# Side-chain recognition between a minibinder and a CENP-V/GFA domain

The target is a CENP-V/GFA domain-containing protein, with the sequence: MNIEQQYQGSCFCGAVNFSVTTQPVLMAYCHCDSCRHWSAGPVSAFTLWNPETLQITQGKDQIGSYKKTPGSIRKWCRTCGGHLFTEHPEMGVIDVPAAIIPELSFKPALHVHYQESVQPMADGLPKMKDLPAEAGGSGDLVPE

The starting design is a minibinder of 65 residues: NQSGLSRKQRISAFSGLLKWAQYQLAKYRRMYREHPDKGSPEGREIKRKIKDLKRAIKEAKAQLQ

Here is the predicted structure of the unmutated complex.
């Protein structure tokens, strides 16, 4: 059977539905201040996807948009406030919180911006001080 | 300083970084191929990113050996 793997997700109230196909490009934790502020939590658990694999299947006109910087366009449901995506056009990916794709097994590869962490996570995964070198960071790992 | 990571943890991290770097390399190669002025500052920056990504991929593959 040649059916692509497809995962479904939604905002909190169900007014917005979307699908993503195949597999994420990366799964990780982000500890940066910006992600913590936006998520209102001690860490952001995120998945990155090729934007071509994401389709809004319901409620496209209910999606709000906020651009804090040109490289980061945050989307949420205007009805419930539920977070949906962050578009990263310069990186060519779309960021989806892991929690809103319930059938996807969240298997993060690493933590980024760990030097900004407010809640240490001794889970044995590699902890990047900031970002991998190829993403413009130091490439340094730090103790968990 | 990267002391304290097991071989299994390093393999997991470099496997994830490899997949991400390969995705980015494909993107930047397309951007460069389609760029109207490869000699411009923008064109040269794209070429530099391609070079850096090729190095990162080589390093990640070496860690997975």
């Amino acid at each position: 059977m040649n059916i692509e793997q497809q995962y479904q997700g939604s905002c909190f109230c169900g007014a917005v539905n979307f699908s993503v196909t195949t597999q994420p490009v990366l799964m990780a934790y982000c500890h940066c201040d910006s992600c913590r502020h936006w998520s209102a939590g001690p860490v952001s658990a995120f998945t990155l996807w090729n934007p071509e694999t994401l389709q809004i299947t319901q409620g496209k006109d209910q999606i709000g948009s906020y651009k804090k910087t040109p490289g980061s366009i945050r989307k949420w449901c205007r009805t419930c406030g539920g977070h949906l995506f962050t578009e990263h056009p310069e990186m060519g990916v779309i960021d989806v919180p892991a929690a809103i794709i319930p059938e996807l097994s969240f298997k993060p590869a690493l933590h980024v911006h760990y030097q900004e962490s407010v809640q240490p996570m001794a889970d044995g995964l590699p902890k990047m001080k900031d970002l991998p070198a190829e993403a413009g960071g130091s490439g340094d790992l730090v103790p968990e | 300083n990267q002391s304290g990571l097991s071989r299994k943890q390093r393999i997991s991290a470099f496997s994830g970084l490899l997949k991400w770097a390969q995705y980015q390399l494909a993107k930047y190669r397309r951007m460069y191929r389609e760029h109207p002025d490869k000699g411009s500052p923008e064109g040269r920056e794209i070429k530099r990113k391609i070079k850096d990504l090729k190095r990162a991929i080589k390093e990640a593959k070496a860690q997975l050996q």

The binder meets the target mainly through its first helix. Binder Y23, Q24 and K27 form hydrogen bonds to the target backbone from E90 to G92, while binder K19 and W20 lie against a strand surface made of target V25, L26 and L48. Toward the binder's N-terminus, L17, A13, Q9 and the loop residue L5 rest on target loops bearing L110, G124 and P126. From the second helix, binder L53 reaches target E134.

All complexes described here are computed models, and the binding outcomes are predicted from them rather than measured. Each variant is made from the running best, initially the starting design, and compared with it.

## The two helices and the target backbone around M91

K27R, in the first helix, scores far above the starting design. Like lysine, arginine hydrogen-bonds to the backbone of target E90 and M91 and lies against M91, but it also packs against G92. Its broad, flat guanidinium group probably fits this run of backbone carbonyls better than a compact amine does. The variant becomes the running best.

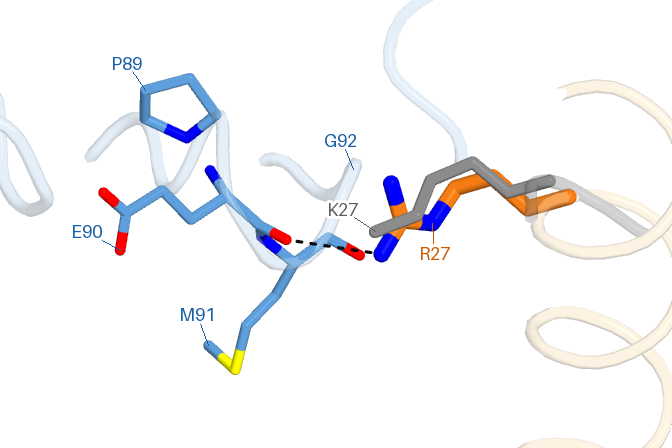
The K27R swap beside target P89, E90, M91 and G92, with the old side chain in gray, the new one in orange and target residues in blue. These views use one predicted model apiece and draw its polar contacts as dashes; a bond that most other predictions lack is treated as absent in the text.

With Q24I, predicted affinity decreases sharply. Binder Q24 forms a hydrogen bond to the backbone of target M91, which an isoleucine side chain cannot do. Losing that bond is a plausible cause, although the variant has no reliably modelled pose in which to check it.

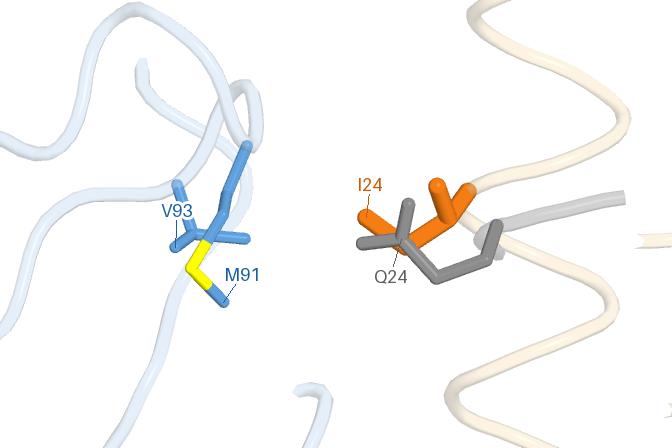
The Q24I swap with target M91 and V93.

K49I, in the second helix, scores about level with the running best. Neither side chain keeps a steady contact with the target, so the change from charged to hydrophobic appears to matter little to the interface. K49 is retained.

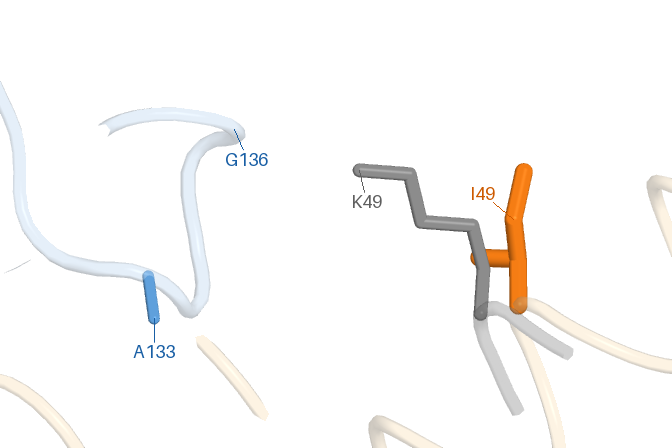
The K49I swap with target A133 and G136.

The R27P variant is expected to be a much weaker binder. Proline cannot reproduce arginine's hydrogen bonds to target E90 and M91, and its lack of a backbone NH tends to disrupt a helix. Either effect could contribute, and the binder's placement becomes too uncertain to separate them.

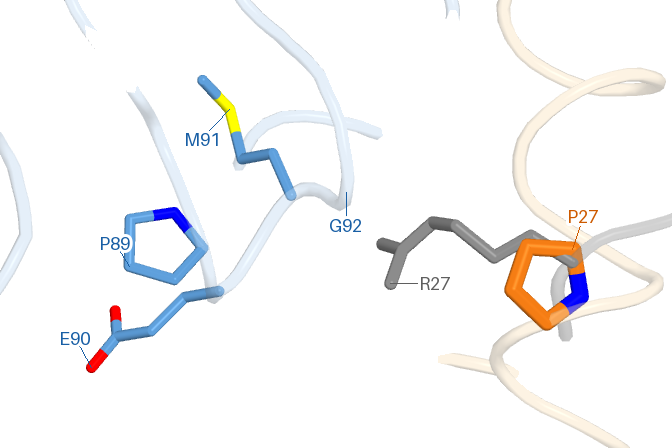
The R27P swap beside target P89 through G92.

R27L also scores far below the running best, and it yields no dependable pose. Leucine is comfortable in helices, so helix disruption is unlikely to be the whole story at this position. The results suggest that the backbone of target E90 and M91 calls for a long hydrogen-bond donor, and R27 stays.

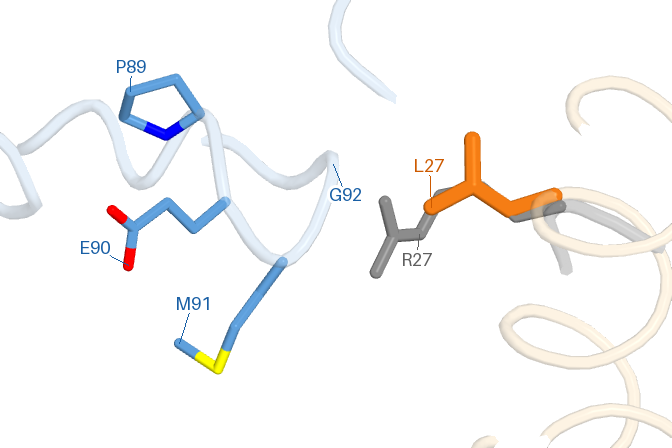
The R27L swap beside target P89 through G92.

## The strand surface and its flanking loops

Q9T and W20F together leave predicted affinity essentially unchanged. In the running best, binder Q9 hydrogen-bonds to the backbone of target D123 and touches G124, whereas threonine rests on L125. Binder W20 contacts target V25, L48, M91 and A135. Phenylalanine keeps M91 and A135, adds L26 and E134, and forms a main-chain hydrogen bond with the backbone of V25. Binder A21 also comes against target E134.

This surface seems able to accommodate a smaller aromatic ring by rearranging its contacts, though the two swaps could be offsetting each other. Neither is carried forward.

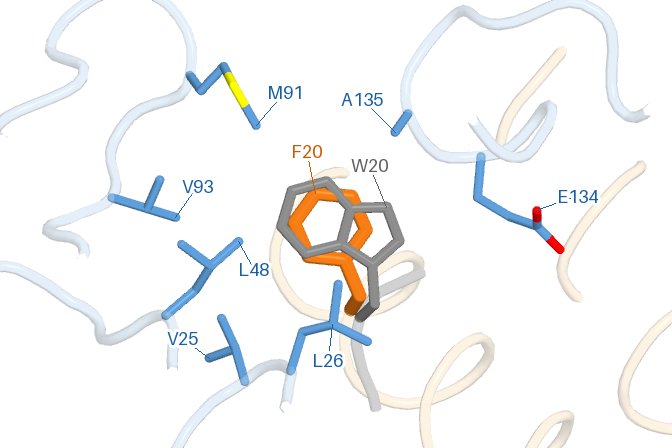
The W20F swap among target V25, L26, L48, M91, V93, E134 and A135.

N1V scores about the same as the running best. Asparagine and valine both merely graze target L141, so the added hydrophobic surface probably finds little to bury itself against. The swap is set aside.

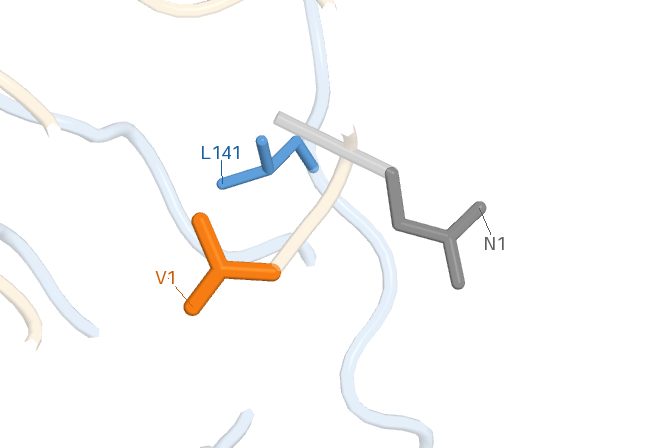
The N1V swap near target L141, with the old binder laid onto the new pose.

When K19I is combined with R27V, predicted affinity decreases greatly. Binder K19 only brushes target Q23, P24 and V25, and isoleucine settles more firmly on V25. Valine at position 27, however, loses the backbone hydrogen bonds and hardly reaches target M91 and G92. The proline and leucine results make R27V the likelier cause, but this pair does not isolate it. Both swaps are dropped.

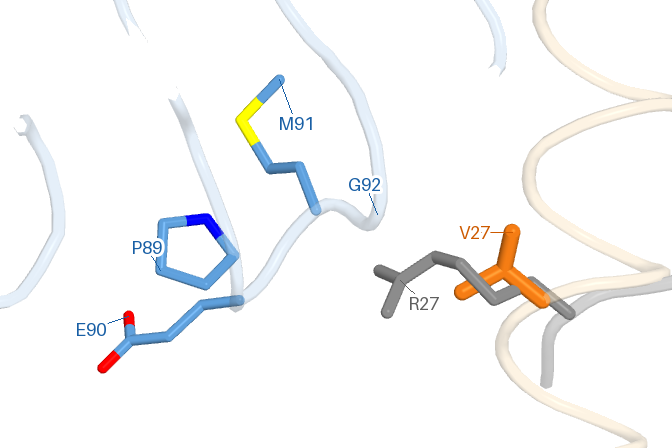
The R27V swap beside target P89 through G92.

The L5A variant is expected to bind about as well as the running best. Leucine in this binder loop lies across target G124, L125 and P126, while alanine makes no lasting contact. That packing apparently contributes little, perhaps because a flexible loop pays a price for being held in place. The running best keeps L5.

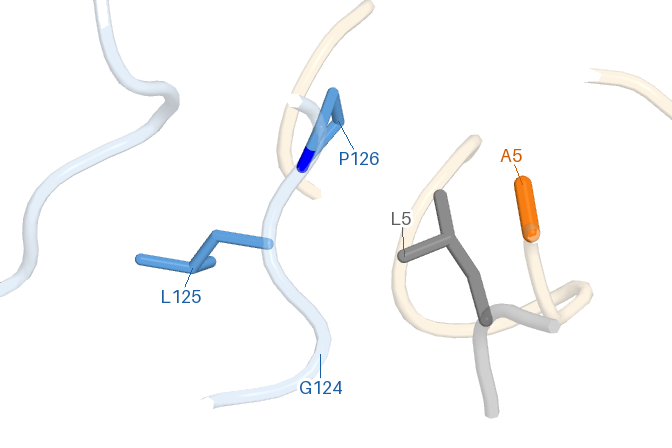
The L5A swap with target G124, L125 and P126.

Y23S scores far below the running best. Binder Y23 packs against target V25, N50, G92 and V93 and hydrogen-bonds to the backbone of G92. Serine has a hydroxyl too, but presumably lacks the reach and surface to do either job. No trustworthy pose emerges for the variant.

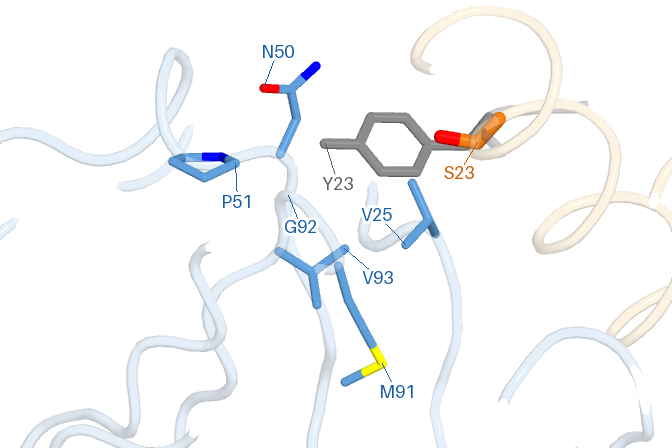
The Y23S swap among target V25, N50, P51, M91, G92 and V93.

Pairing L5E with K19M brings no appreciable change in predicted affinity. Glutamate gives up leucine's contacts with target G124 through P126, methionine turns lysine's glancing approach into packing on target Q23 and V25, and binder Q9 picks up target L125. Gains and losses may cancel, although L5A suggests there is little to lose at position 5. Neither swap is kept.

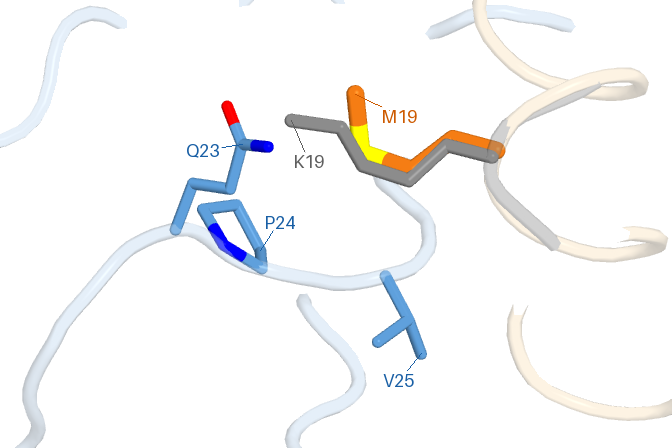
The K19M swap with target Q23, P24 and V25.

## The E134 loop and the center of the interface

L53K scores on a par with the running best. Lysine preserves leucine's packing against target E134 and adds a hydrogen bond to its backbone, while binder Q9 loses its packing on target G124. Despite the opposite charges, the model shows no salt bridge to E134. The new hydrogen bond may do little more than replace one to water, and L53 remains.

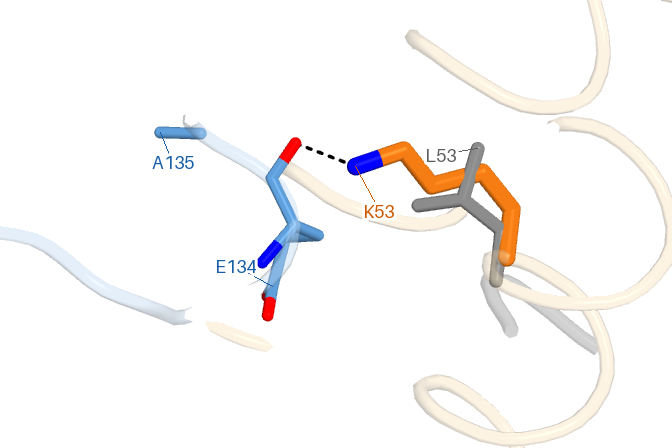
The L53K swap with target E134 and A135.

The variant carrying Y23V and A56S is expected to be a far weaker binder. Valine has neither the ring that lies against target V25, N50 and V93 nor a hydroxyl for the G92 backbone. Serine adds a polar group where binder A56 touches target E134. The complex cannot be modelled with confidence, and although Y23S points to the missing tyrosine as the main cause, A56S may share the responsibility.

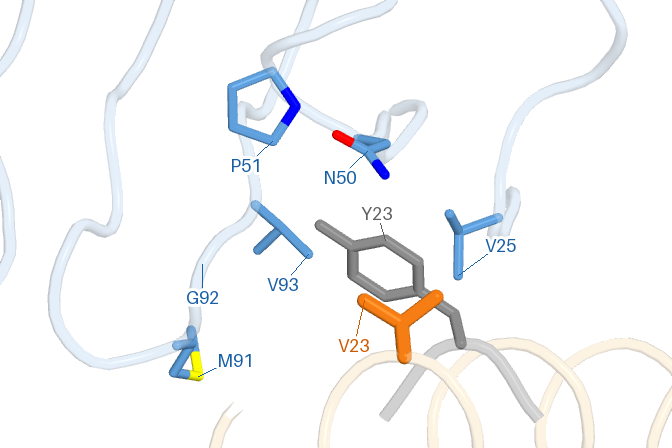
The Y23V swap among target V25, N50, P51, M91, G92 and V93.

Q24F decreases predicted affinity by a wide margin. Phenylalanine lies against target M91 but makes no hydrogen bond to its backbone. Contacts also shift elsewhere: binder A13 gains target A109, while binder L5, Q9 and W20 lose their packing on target P126, G124 and V25, respectively. Taken with Q24I, this suggests that hydrophobic bulk cannot stand in for the polar link at position 24. The running best still differs from the start only by K27R.

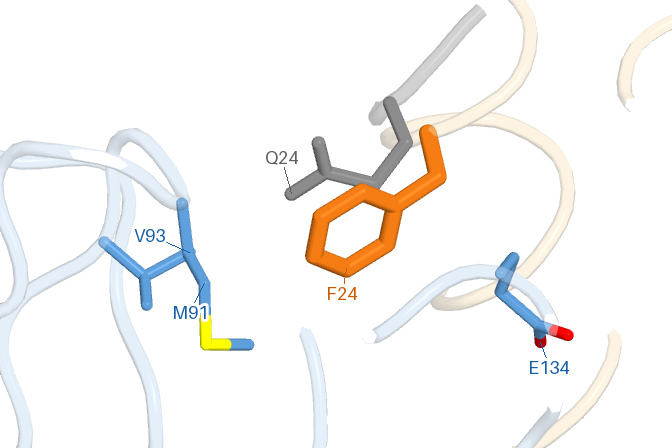
The Q24F swap with target M91, V93 and E134.

## The N-terminus and the loops around target P126

With N1D, predicted affinity holds roughly steady. Aspartate loses asparagine's faint contact with target L141 and finds no stable replacement. As with N1V, the tip of the chain seems to have little influence, and the swap is not adopted.

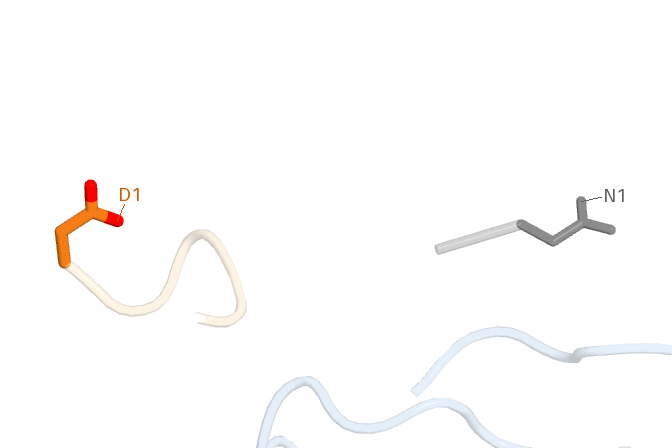
The N1D swap, with the old binder laid onto the new pose and no target residue near enough to be drawn.

A13F together with L17I scores above the running best. Binder A13 touches target P126, whereas phenylalanine extends to L110, M128 and P132. Binder L17 only skims target L110 and P132, whereas isoleucine packs against P132 and E134. Elsewhere, binder N1 gains a main-chain hydrogen bond with the backbone of target G139, and binder Q9 and W20 lose their packing on target G124 and V25, respectively.

Fuller contact with these largely nonpolar loop residues is a reasonable explanation, but the gain cannot be assigned to either swap alone. Both enter the running best.

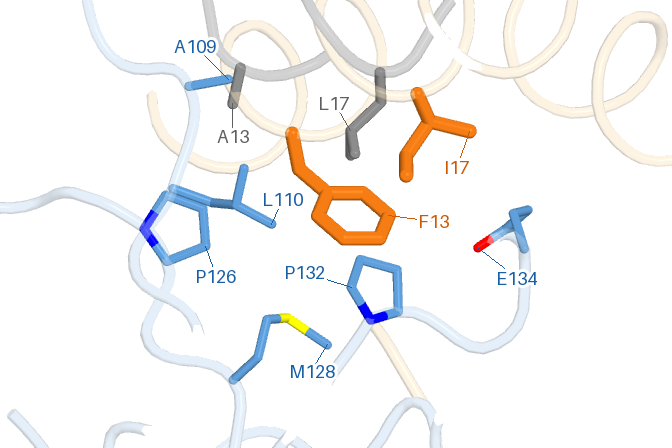
The A13F and L17I swaps among target A109, L110, P126, M128, P132 and E134.

With F13L, predicted affinity increases again. Leucine gives up the ring's contacts with target L110, M128 and P132 and sits on P126, as alanine does in the starting design. The hydrogen bond between binder N1 and target G139 also disappears. Leucine may fit between the helix and the loops with less strain, but the contacts alone do not explain the gain. The swap is kept.

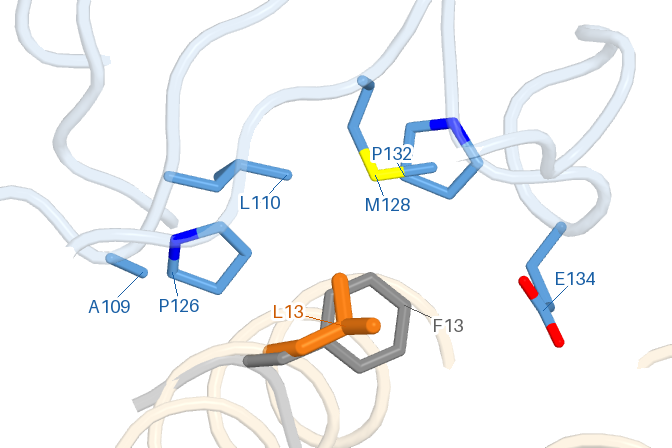
The F13L swap among target A109, L110, P126, M128, P132 and E134.

## The interface as a whole

The best design overall carries A13L, L17I and K27R. It scores far above the start, and its interface is modelled with confidence. Its sequence is: NQSGLSRKQRISLFSGILKWAQYQLARYRRMYREHPDKGSPEGREIKRKIKDLKRAIKEAKAQLQ

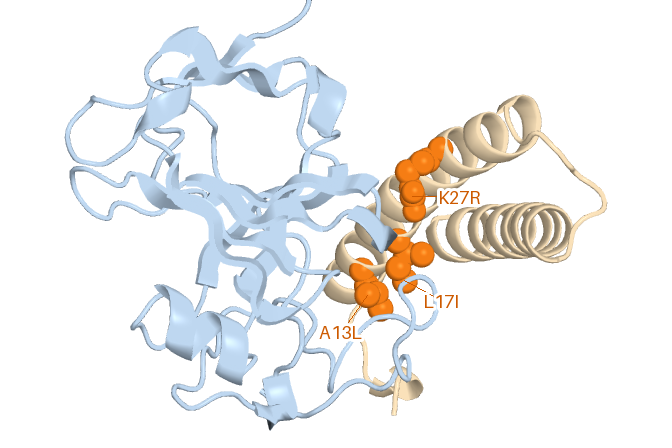
The whole final complex, with the target in pale blue, the binder in pale orange and the side chains that differ from the start as orange spheres.

The predictions favor a helix that presents hydrogen-bonding side chains to the target backbone from E90 to G92. In the final model, binder Y23 bonds to target G92 while packing among V25, N50 and V93, binder Q24 bonds to target M91, and binder R27 bonds to target E90 while lying against M91 and G92. Among the residues tried, tyrosine, glutamine and arginine are strongly preferred at these positions.

Beside this polar core, the predictions favor moderately sized hydrophobic side chains. Leucine at binder position 13 rests on target P126 and scores above phenylalanine. It is accompanied by I17 against target P132 and E134, whose separate contribution is unknown. Binder W20 covers target M91, E134 and A135, and phenylalanine appears tolerable there, at least alongside Q9T. The final model also links binder S12 to the backbone of target A109 and forms a salt bridge between binder R30 and target E52, though no variant tests either.

Binder positions 1, 5, 49 and 53 accept the swaps tried with little predicted effect, and extra contacts do not by themselves signal a better design. The changes to avoid, according to the predictions, are a small side chain at position 23, a hydrophobic one at position 24, and proline or an aliphatic residue at position 27.